The target was the sulfur carrier protein ThiS from Candidatus Edwardsbacteria.

Target sequence (residues cited without a prefix): MQIILNGKEHQLNRPATINDLLIDLGQDDSRVVAEVNSLIMQRDQYQDVFLNEGDIVEIVKLVGGG

Starting antibody Fv (heavy chain H:, light chain L:, each numbered sequentially): VH: QVQLQESGPGLVKPSETLSLTCTVSGGSVSSSFAFLGWIRQPPGKGLEWIGSILGNGITSYNPSLKSRVTISVDTSKNQFSLKMNSMTAADTAVYYCARSQVTLNRRTLSPYGYFFGYWGQGTLVTVSS VL: QSALTQPPSVSGAPGQRVAISCTGSSANSGGSFNVHWYQQLPRTAPKLLIYGNSKRLSGVPDRFSGSQSGTSASLVITGLQPEDEADYFCQSNEDSSGSTVFGTGTKVTVL

Predicted structure:
């Protein structure tokens, strides 16, 4: 399954939630903001939402706080 | 890891009200993409969806049960509950609580294809005098 | 009526292929018939195997696959194993509501 992650093609070898993606990237969910298809996600949603083929995902690090 | 645990009485007398509570850990009951569901299974039979609630209080109920079912959420305790009035022997079943996951449609934001990724272990409720 | 019909039982020998159908009594507009599949081992809670017709969860063996056409969906088990003996349920949602329905259930027997 392929998504667009931060403007670049990214291959997922399994169905994954937003939380699963963050784990793959070594990111702490308290230190990032995830946006899926222009929707800014709440942290308590990261484990509730599975990514689809072709989803546009932005993972933005929070600088100076989190 | 999300975990769900049903609690409540295992025995209910005919005509009385069943009251069950599901305690959720590892995930918030107020998540806008987590449908919190109650599903029952009579012994030896299939699964019957009773109803679901979103953390904002929006409910959906099985039309055949709607007149006697209420589902509610308590965000302070991270719990959701089922009340079912006028119990009969036909309501004897294992009652499961469950929490959904979803996929997002790229064009719309409607919660299509919600599915229950997390289940409690189930609790048998027997309706007997 | 939103019933999802499944065969009551299917059987196969180890190594064989079995298929479980899930048929809706009405079709959703725009090809929105999305089916999810659950395995229920004896005396346990249902376990999600597949969501969105064909998306297999982590830890589910490759021999499980799902497909959909129109108002019908199918779960296929290839290379049938004794541990696959269980009840299988499909589930589908309505597009415009939080309503959902489970299929009638199929018992898979491994001969």
């Amino acid at each position: 399954m392929q998504i667009i992650l931060n403007g670049k093609e990214h291959q997922l070898n399994r169905p994954a939630t937003i939380n699963d993606l963050l784990i793959d990237l070594g990111q702490d969910d308290s230190r990032v903001v995830a946006e899926v298809n222009s929707l800014i996600m709440q942290r308590d949603q990261y484990q509730d939402v599975f990514l689809n083929e072709g989803d546009i995902v932005e993972i933005v690090k929070l600088v100076g706080g989190g | 890891q999300v975990q769900l645990q049903e609690s409540g009485p295992g025995l209910v007398k005919p005509s009385e009200t069943l009251s069950l509570t599901c305690t959720v850990s590892g995930g918030s009951v107020s998540s806008s993409f987590a449908f919190l569901g109650w599903i029952r299974q009579p012994p030896g039979k299939g699964l019957e969806w009773i109803g679901s609630i979103l953390g904002n209080g929006i409910t959906s109920y099985n039309p055949s049960l709607k007149s006697r079912v209420t589902i509610s959420v308590d965000t302070s305790k991270n719990q959701f509950s089922l009340k079912m009035n006028s119990m009969t022997a036909a309501d004897t079943a294992v009652y499961y609580c469950a929490r959904s996951q979803v996929t997002l449609n790229r064009r719309t934001l409607s919660p299509y294809g919600y599915f229950f990724g997390y289940w409690g272990q189930g609790t048998l409720v027997t309706v007997s005098s | 009526q939103s019933a999802l019909t499944q065969p009551p039982s299917v059987s196969g020998a180890p190594g064989q292929r079995v298929a479980i159908s899930c048929t809706g009594s009405s079709a959703n507009s725009g090809g929105s018939f999305n089916v999810h599949w659950y395995q229920q081992l004896p005396r346990t809670a249902p376990k999600l195997l597949i969501y969105g017709n064909s998306k297999r969860l982590s830890g589910v063996p490759d021999r499980f696959s799902g497909s959909q056409s129109g108002t019908s969906a199918s779960l296929v088990i290839t290379g049938l194993q004794p541990e696959d003996e269980a009840d299988y349920f499909c589930q589908s949602n309505e597009d415009s509501s939080g309503s959902t329905v489970f299929g009638t259930g199929t018992k898979v027997t491994v001969l």

Structures and outcomes alike were computed rather than measured, with each effect judged by comparing predicted interfaces.

## Candidate 1: H:S32->Q

H:S32->Q, in CDR-H1, was predicted to improve binding, and this candidate became the parent. The serine had formed a hydrogen bond with target Q45, whereas the longer glutamine only grazed that residue. The contacts did not explain the gain, but they suggested that this particular hydrogen bond was dispensable.

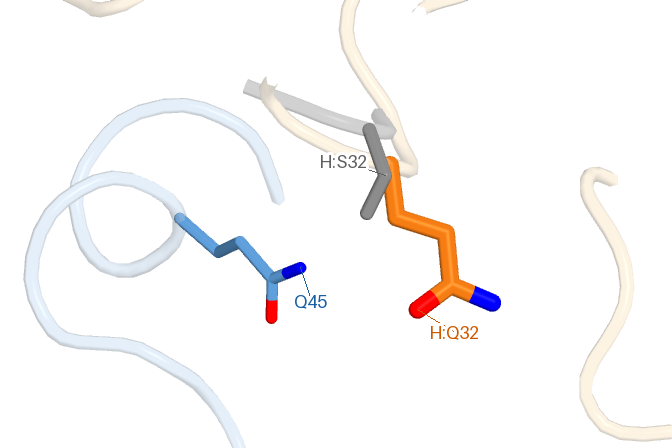
H:S32->Q beside target Q45, with the old side chain in gray, the new one in orange and the target in blue. Only one of the repeated predictions is pictured each time, with dashes for its possible hydrogen bonds; the text counts only contacts that most of the models share.

## Candidate 2: H:F33->N + H:L104->W

With H:F33->N + H:L104->W, predicted affinity fell sharply, and the parent was kept. H:F33 in CDR-H1 had rested against target L39, M41, Q45 and V49. H:L104 in CDR-H3 had also touched V49, while its backbone hydrogen-bonded to N52. The candidate could not be placed reliably on the target. Losing the ring from a mostly hydrophobic patch and crowding that patch with tryptophan were both plausible causes, and they could not be separated.

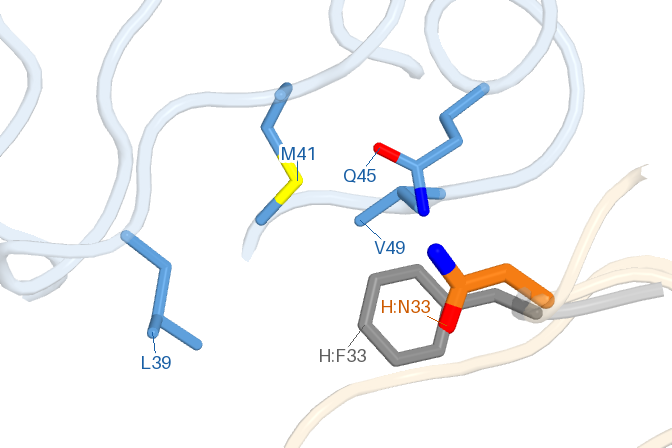
H:F33->N with target L39, M41, Q45 and V49.

## Candidate 3: H:N105->G

H:N105->G, in CDR-H3, gave a poorer predicted binder and was dropped. The asparagine had made no lasting contact, and the glycine only brushed target N37, but neighboring contacts shifted. H:L104 moved its backbone hydrogen bond from N52 to N37 and reached M41, and H:T103 settled against F50. Meanwhile H:V102 lost V49 and H:L109 lost L39. Glycine's flexibility may have let the loop slip into a less favorable arrangement.

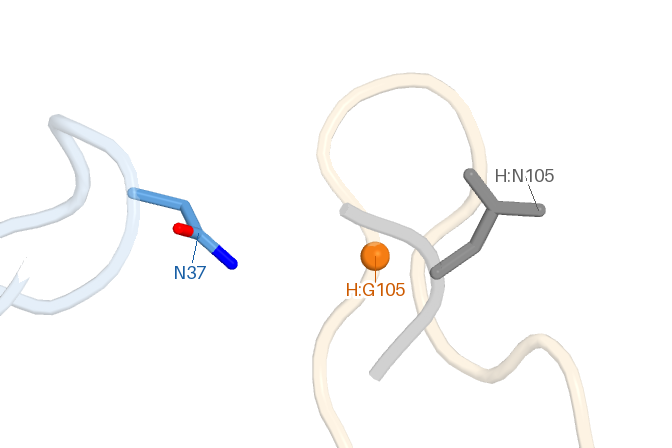
H:N105->G near target N37.

## Candidate 4: H:S31->P + H:L104->F

The modelled interaction got much weaker with H:S31->P + H:L104->F, so neither change was kept. H:S31 in CDR-H1 had hydrogen-bonded to target D48, and H:L104 had engaged V49 and N52. No dependable bound arrangement emerged for the candidate. Proline has neither a hydroxyl nor a backbone NH to donate a hydrogen bond, and phenylalanine is bulkier than leucine, so either change could have been responsible.

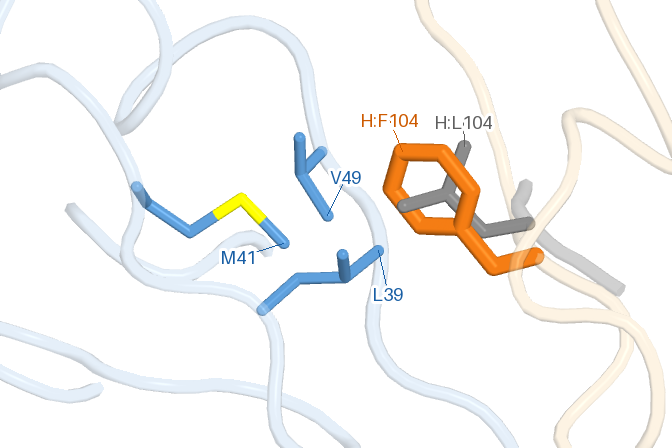
H:L104->F with target L39, M41 and V49.

## Candidate 5: H:T103->M

H:T103->M was predicted to impair binding severely, and the parent stood. The threonine had lightly touched target F50 and N52, while methionine found no consistent partner. That small loss hardly accounted for the outcome. The flanking H:V102 and H:L104 both made backbone hydrogen bonds to the target, so the beta-branched threonine may have helped keep this stretch of CDR-H3 suitably extended.

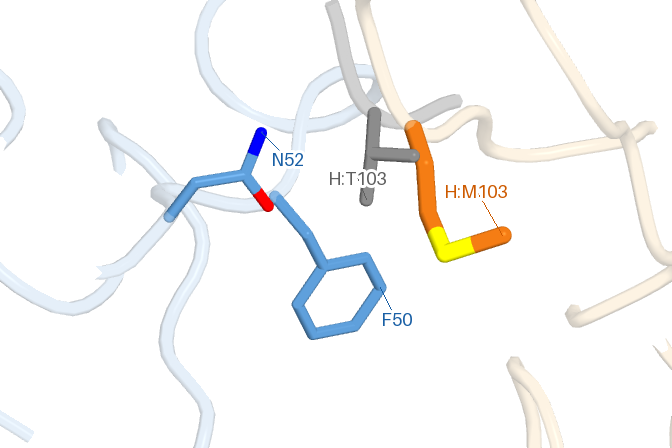
H:T103->M beside target F50 and N52.

## Candidate 6: H:Y112->K

Predicted affinity rose with H:Y112->K in CDR-H3, and the change joined H:S32->Q in the parent. Neither tyrosine nor lysine made a persistent contact with the target, so the contacts offered no explanation. One possibility was that added positive charge suited a site containing the acidic D44, D48, E53 and D55.

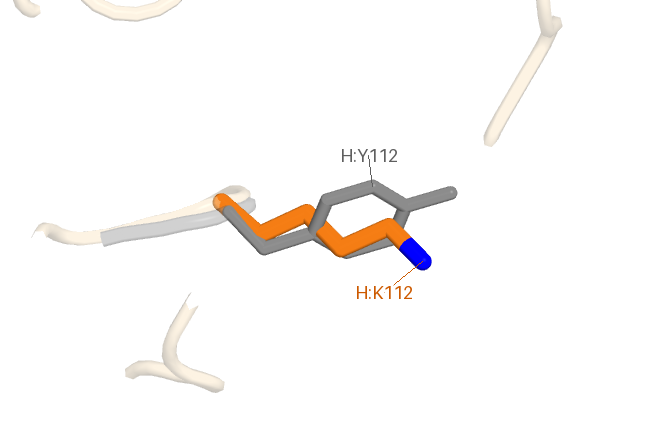
H:Y112->K, with no target residue close enough to be drawn.

## Candidate 7: H:F33->S + H:L109->N

H:F33->S + H:L109->N produced a better predicted binder, and both changes were carried forward. The phenylalanine had spread across target L39, M41, Q45 and V49, whereas serine sat against Q45 alone and hydrogen-bonded to it. In CDR-H3, H:N109 lay against L39, as the leucine had. A well-placed polar bond may have outweighed the lost hydrophobic contact, but neither change was tested alone, so the gain belonged to the pair.

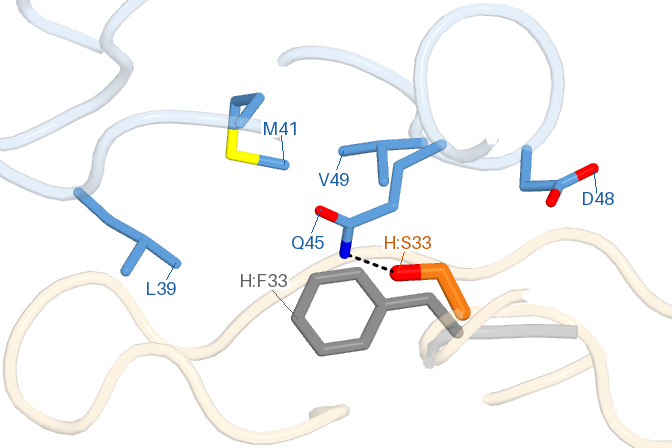
H:F33->S with target L39, M41, Q45, D48 and V49.

## Candidate 8: H:F115->L

H:F115->L, in CDR-H3, made the modelled interaction far weaker and was discarded. Leucine still lay against target F50, as phenylalanine had. In CDR-H1, however, H:S31 lost its hydrogen bond to the D44 backbone and H:S33 lost its bond to Q45. The larger aromatic side chain may have both fitted F50 better and held the antibody at an angle that let CDR-H1 engage.

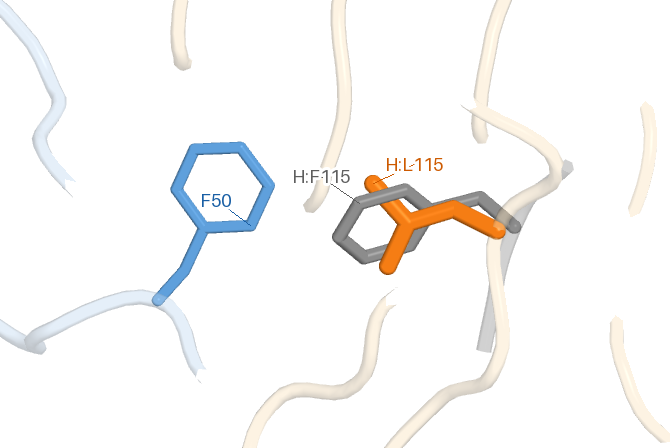
H:F115->L beside target F50.

## Candidate 9: H:S100->R

Predicted affinity fell steeply with H:S100->R, leaving the parent in place. This CDR-H3 serine had made only glancing contact with target D48, and the arginine candidate had no trustworthy bound position. Arginine can pair with aspartate, but the neighboring H:R99 already formed a salt bridge with D48. Another long, positive side chain probably crowded or distorted the base of the loop.

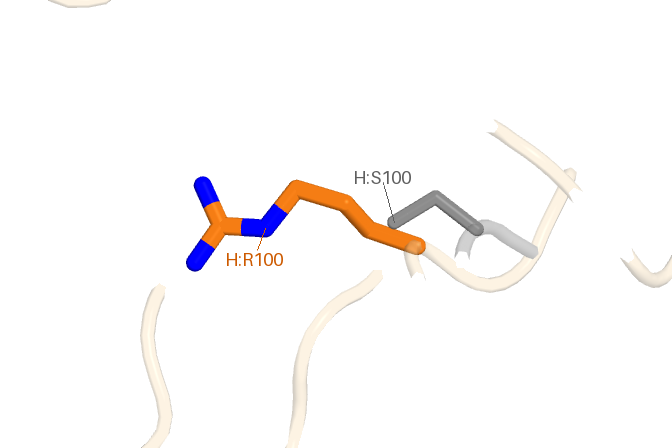
H:S100->R, with no target residue near enough to show.

## Candidate 10: L:F33->Y

L:F33->Y, in CDR-L1, left predicted binding essentially unchanged and was not adopted. Neither ring was in regular contact with the target, so the added hydroxyl apparently had nothing there to bond to or clash with.

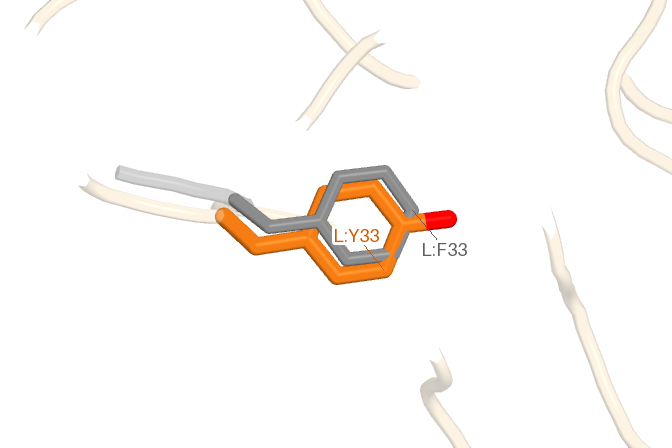
L:F33->Y, with no target residue within drawing range.

## Candidate 11: H:S33->D

H:S33->D gave a much poorer predicted binder, and serine was retained. The serine had nestled against target Q45 and hydrogen-bonded to it, while the aspartate candidate could not be positioned with confidence. A negative charge close to target D48 was a likely cause, along with the loss of a hydroxyl able to donate a hydrogen bond.

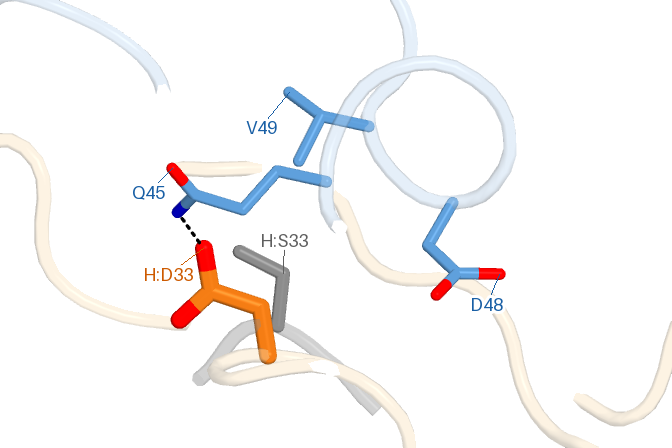
H:S33->D with target Q45, D48 and V49.

## Candidate 12: H:S33->N

H:S33->N was predicted to impair binding and was set aside. Asparagine kept a hydrogen bond to target Q45, but leaned on V49 instead of Q45. The neutral amide cost less than the similarly shaped aspartate, consistent with charge repulsion in that earlier candidate. A hydrogen bond alone seemed insufficient here, and the compact serine probably made it with a better fit.

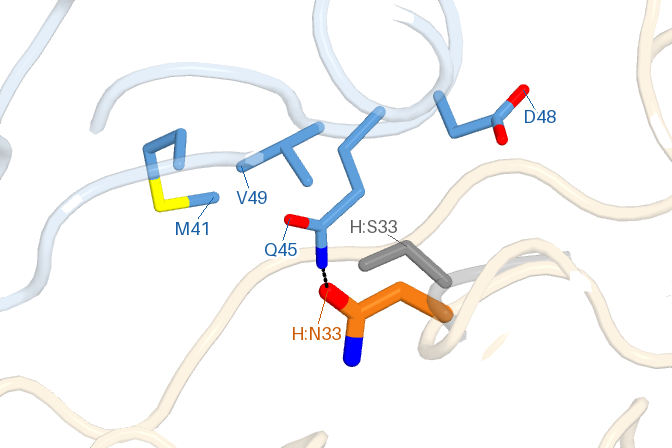
H:S33->N with target M41, Q45, D48 and V49.

## Candidate 13: H:S31->I

With H:S31->I, the modelled interaction became much weaker, and the change was rejected. The serine had rested on target D44 and hydrogen-bonded to both the D44 backbone and D48. No reliable complex was obtained with isoleucine. Its larger, nonpolar side chain cannot form hydrogen bonds and was presumably a poor match for this acidic, helical part of the target.

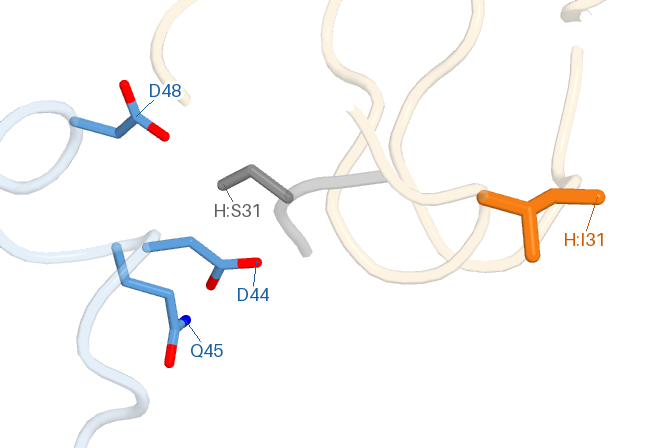
H:S31->I laid onto the parent's pose, with target D44, Q45 and D48.

## Candidate 14: H:L104->M

H:L104->M caused a large fall in predicted affinity, so leucine stayed. Methionine preserved the backbone hydrogen bond to target N52 but lost leucine's contact with V49, while H:T103 gained contact with N52. Hydrophobicity alone did not appear to be enough, and leucine's branched shape probably suited V49 better. The earlier losses with tryptophan and phenylalanine agreed with this reading, although each had come with another change.

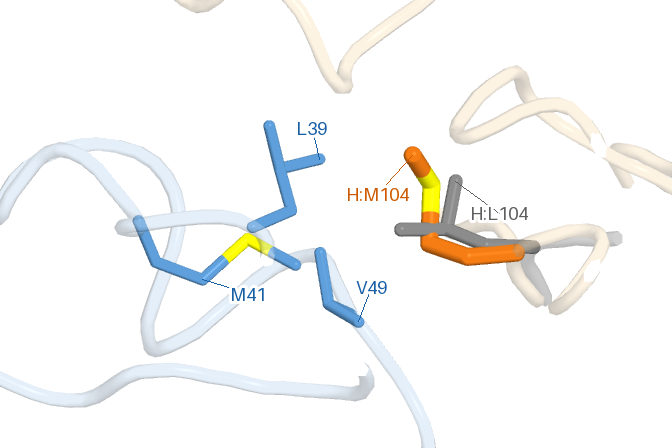
H:L104->M with target L39, M41 and V49.

## Candidate 15: H:P111->I + L:Y51->F

H:P111->I + L:Y51->F was predicted to impair binding greatly, and the parent was kept. H:P111 in CDR-H3 had no stable contact with the target, while the framework residue L:Y51 had lain against P15 and F50. The candidate's placement was too uncertain to yield new contacts. Removing proline may have loosened the loop, or the tyrosine hydroxyl may have mattered, and the pair could not distinguish these possibilities.

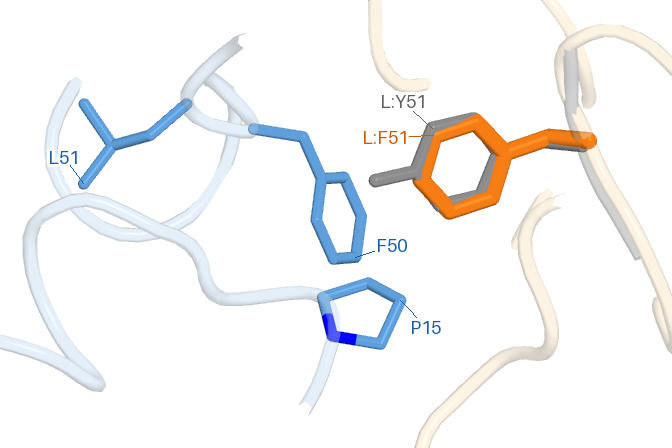
L:Y51->F laid onto the parent's pose, with target P15, F50 and L51.

## Candidate 16: H:S31->T

H:S31->T weakened the modelled interaction and was not kept. Despite retaining a hydroxyl, threonine lost serine's hydrogen bonds to target D44 and D48 and merely skimmed D44, Q45 and D48. The bond from H:S33 to Q45 also disappeared. Together with the larger loss for isoleucine, this suggested a tight polar site where even an extra methyl group disturbed the fit.

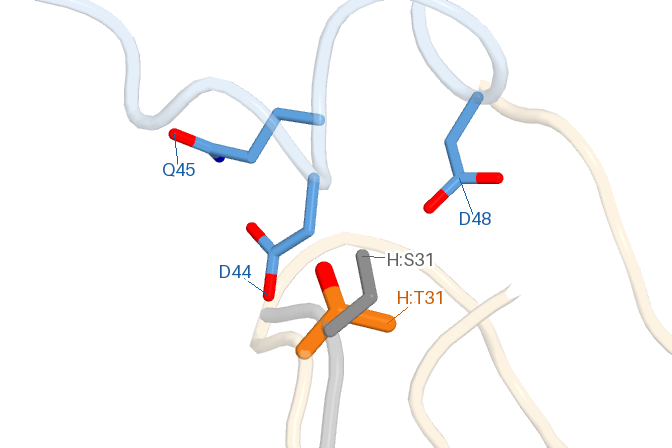
H:S31->T with target D44, Q45 and D48.

## Candidate 17: L:Y51->L

L:Y51->L yielded a poorer predicted binder, and tyrosine remained. Leucine kept the contact with target F50 but no longer reached P15. Elsewhere, H:T103 met N52 and the L:L57 backbone hydrogen-bonded to R14, but L:R56 came close to that same positively charged R14, and H:S31 lost its bond to the D44 backbone. The smaller side chain may have let the target shift into a less favorable position.

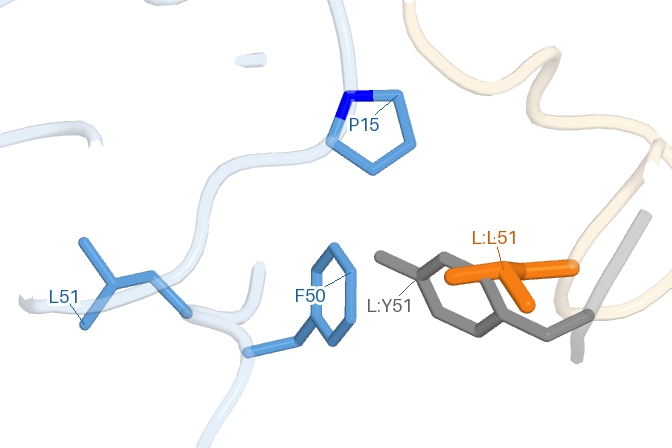
L:Y51->L with target P15, F50 and L51.

## The resulting design

Candidate 7 was the best overall, carrying H:S32->Q + H:F33->S + H:L109->N + H:Y112->K. It was a far better predicted binder than the starting antibody, and its interface was modelled with moderate confidence.

Final sequence: VH: QVQLQESGPGLVKPSETLSLTCTVSGGSVSSQSAFLGWIRQPPGKGLEWIGSILGNGITSYNPSLKSRVTISVDTSKNQFSLKMNSMTAADTAVYYCARSQVTLNRRTNSPKGYFFGYWGQGTLVTVSS VL: QSALTQPPSVSGAPGQRVAISCTGSSANSGGSFNVHWYQQLPRTAPKLLIYGNSKRLSGVPDRFSGSQSGTSASLVITGLQPEDEADYFCQSNEDSSGSTVFGTGTKVTVL

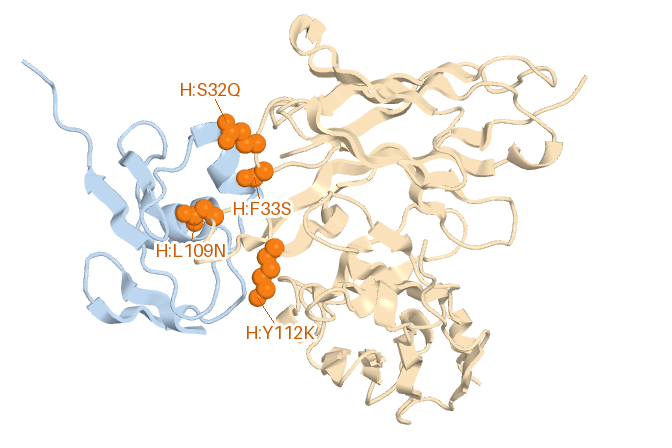
The whole final complex, with the target in pale blue, the binder in pale orange and the side chains that differ from the start as orange spheres.

## What the predictions favored

At the target's polar D44 to D48 stretch, the predictions favored small hydroxyl side chains: serine at H:31 for D44 and D48, and serine at H:33 for Q45, the latter introduced together with H:N109 beside L39. H:R99 supplied a positive partner for D48, and H:V102 paired its backbone with those of D48 and F50, although neither position was varied.

At the hydrophobic part of the site, shape appeared to matter. The predictions favored leucine at H:104 against V49, phenylalanine at H:115 against F50, and tyrosine at L:51 spanning F50 and P15. Glutamine at H:32 and lysine at H:112 were also preferred, with little or no direct contact.

The predictions argued against extra bulk at H:31, negative charge at H:33, arginine at H:100, and leucine in place of the aromatic rings around F50. They also favored keeping H:T103 and H:N105, which made little contact themselves but probably shaped CDR-H3 for the target.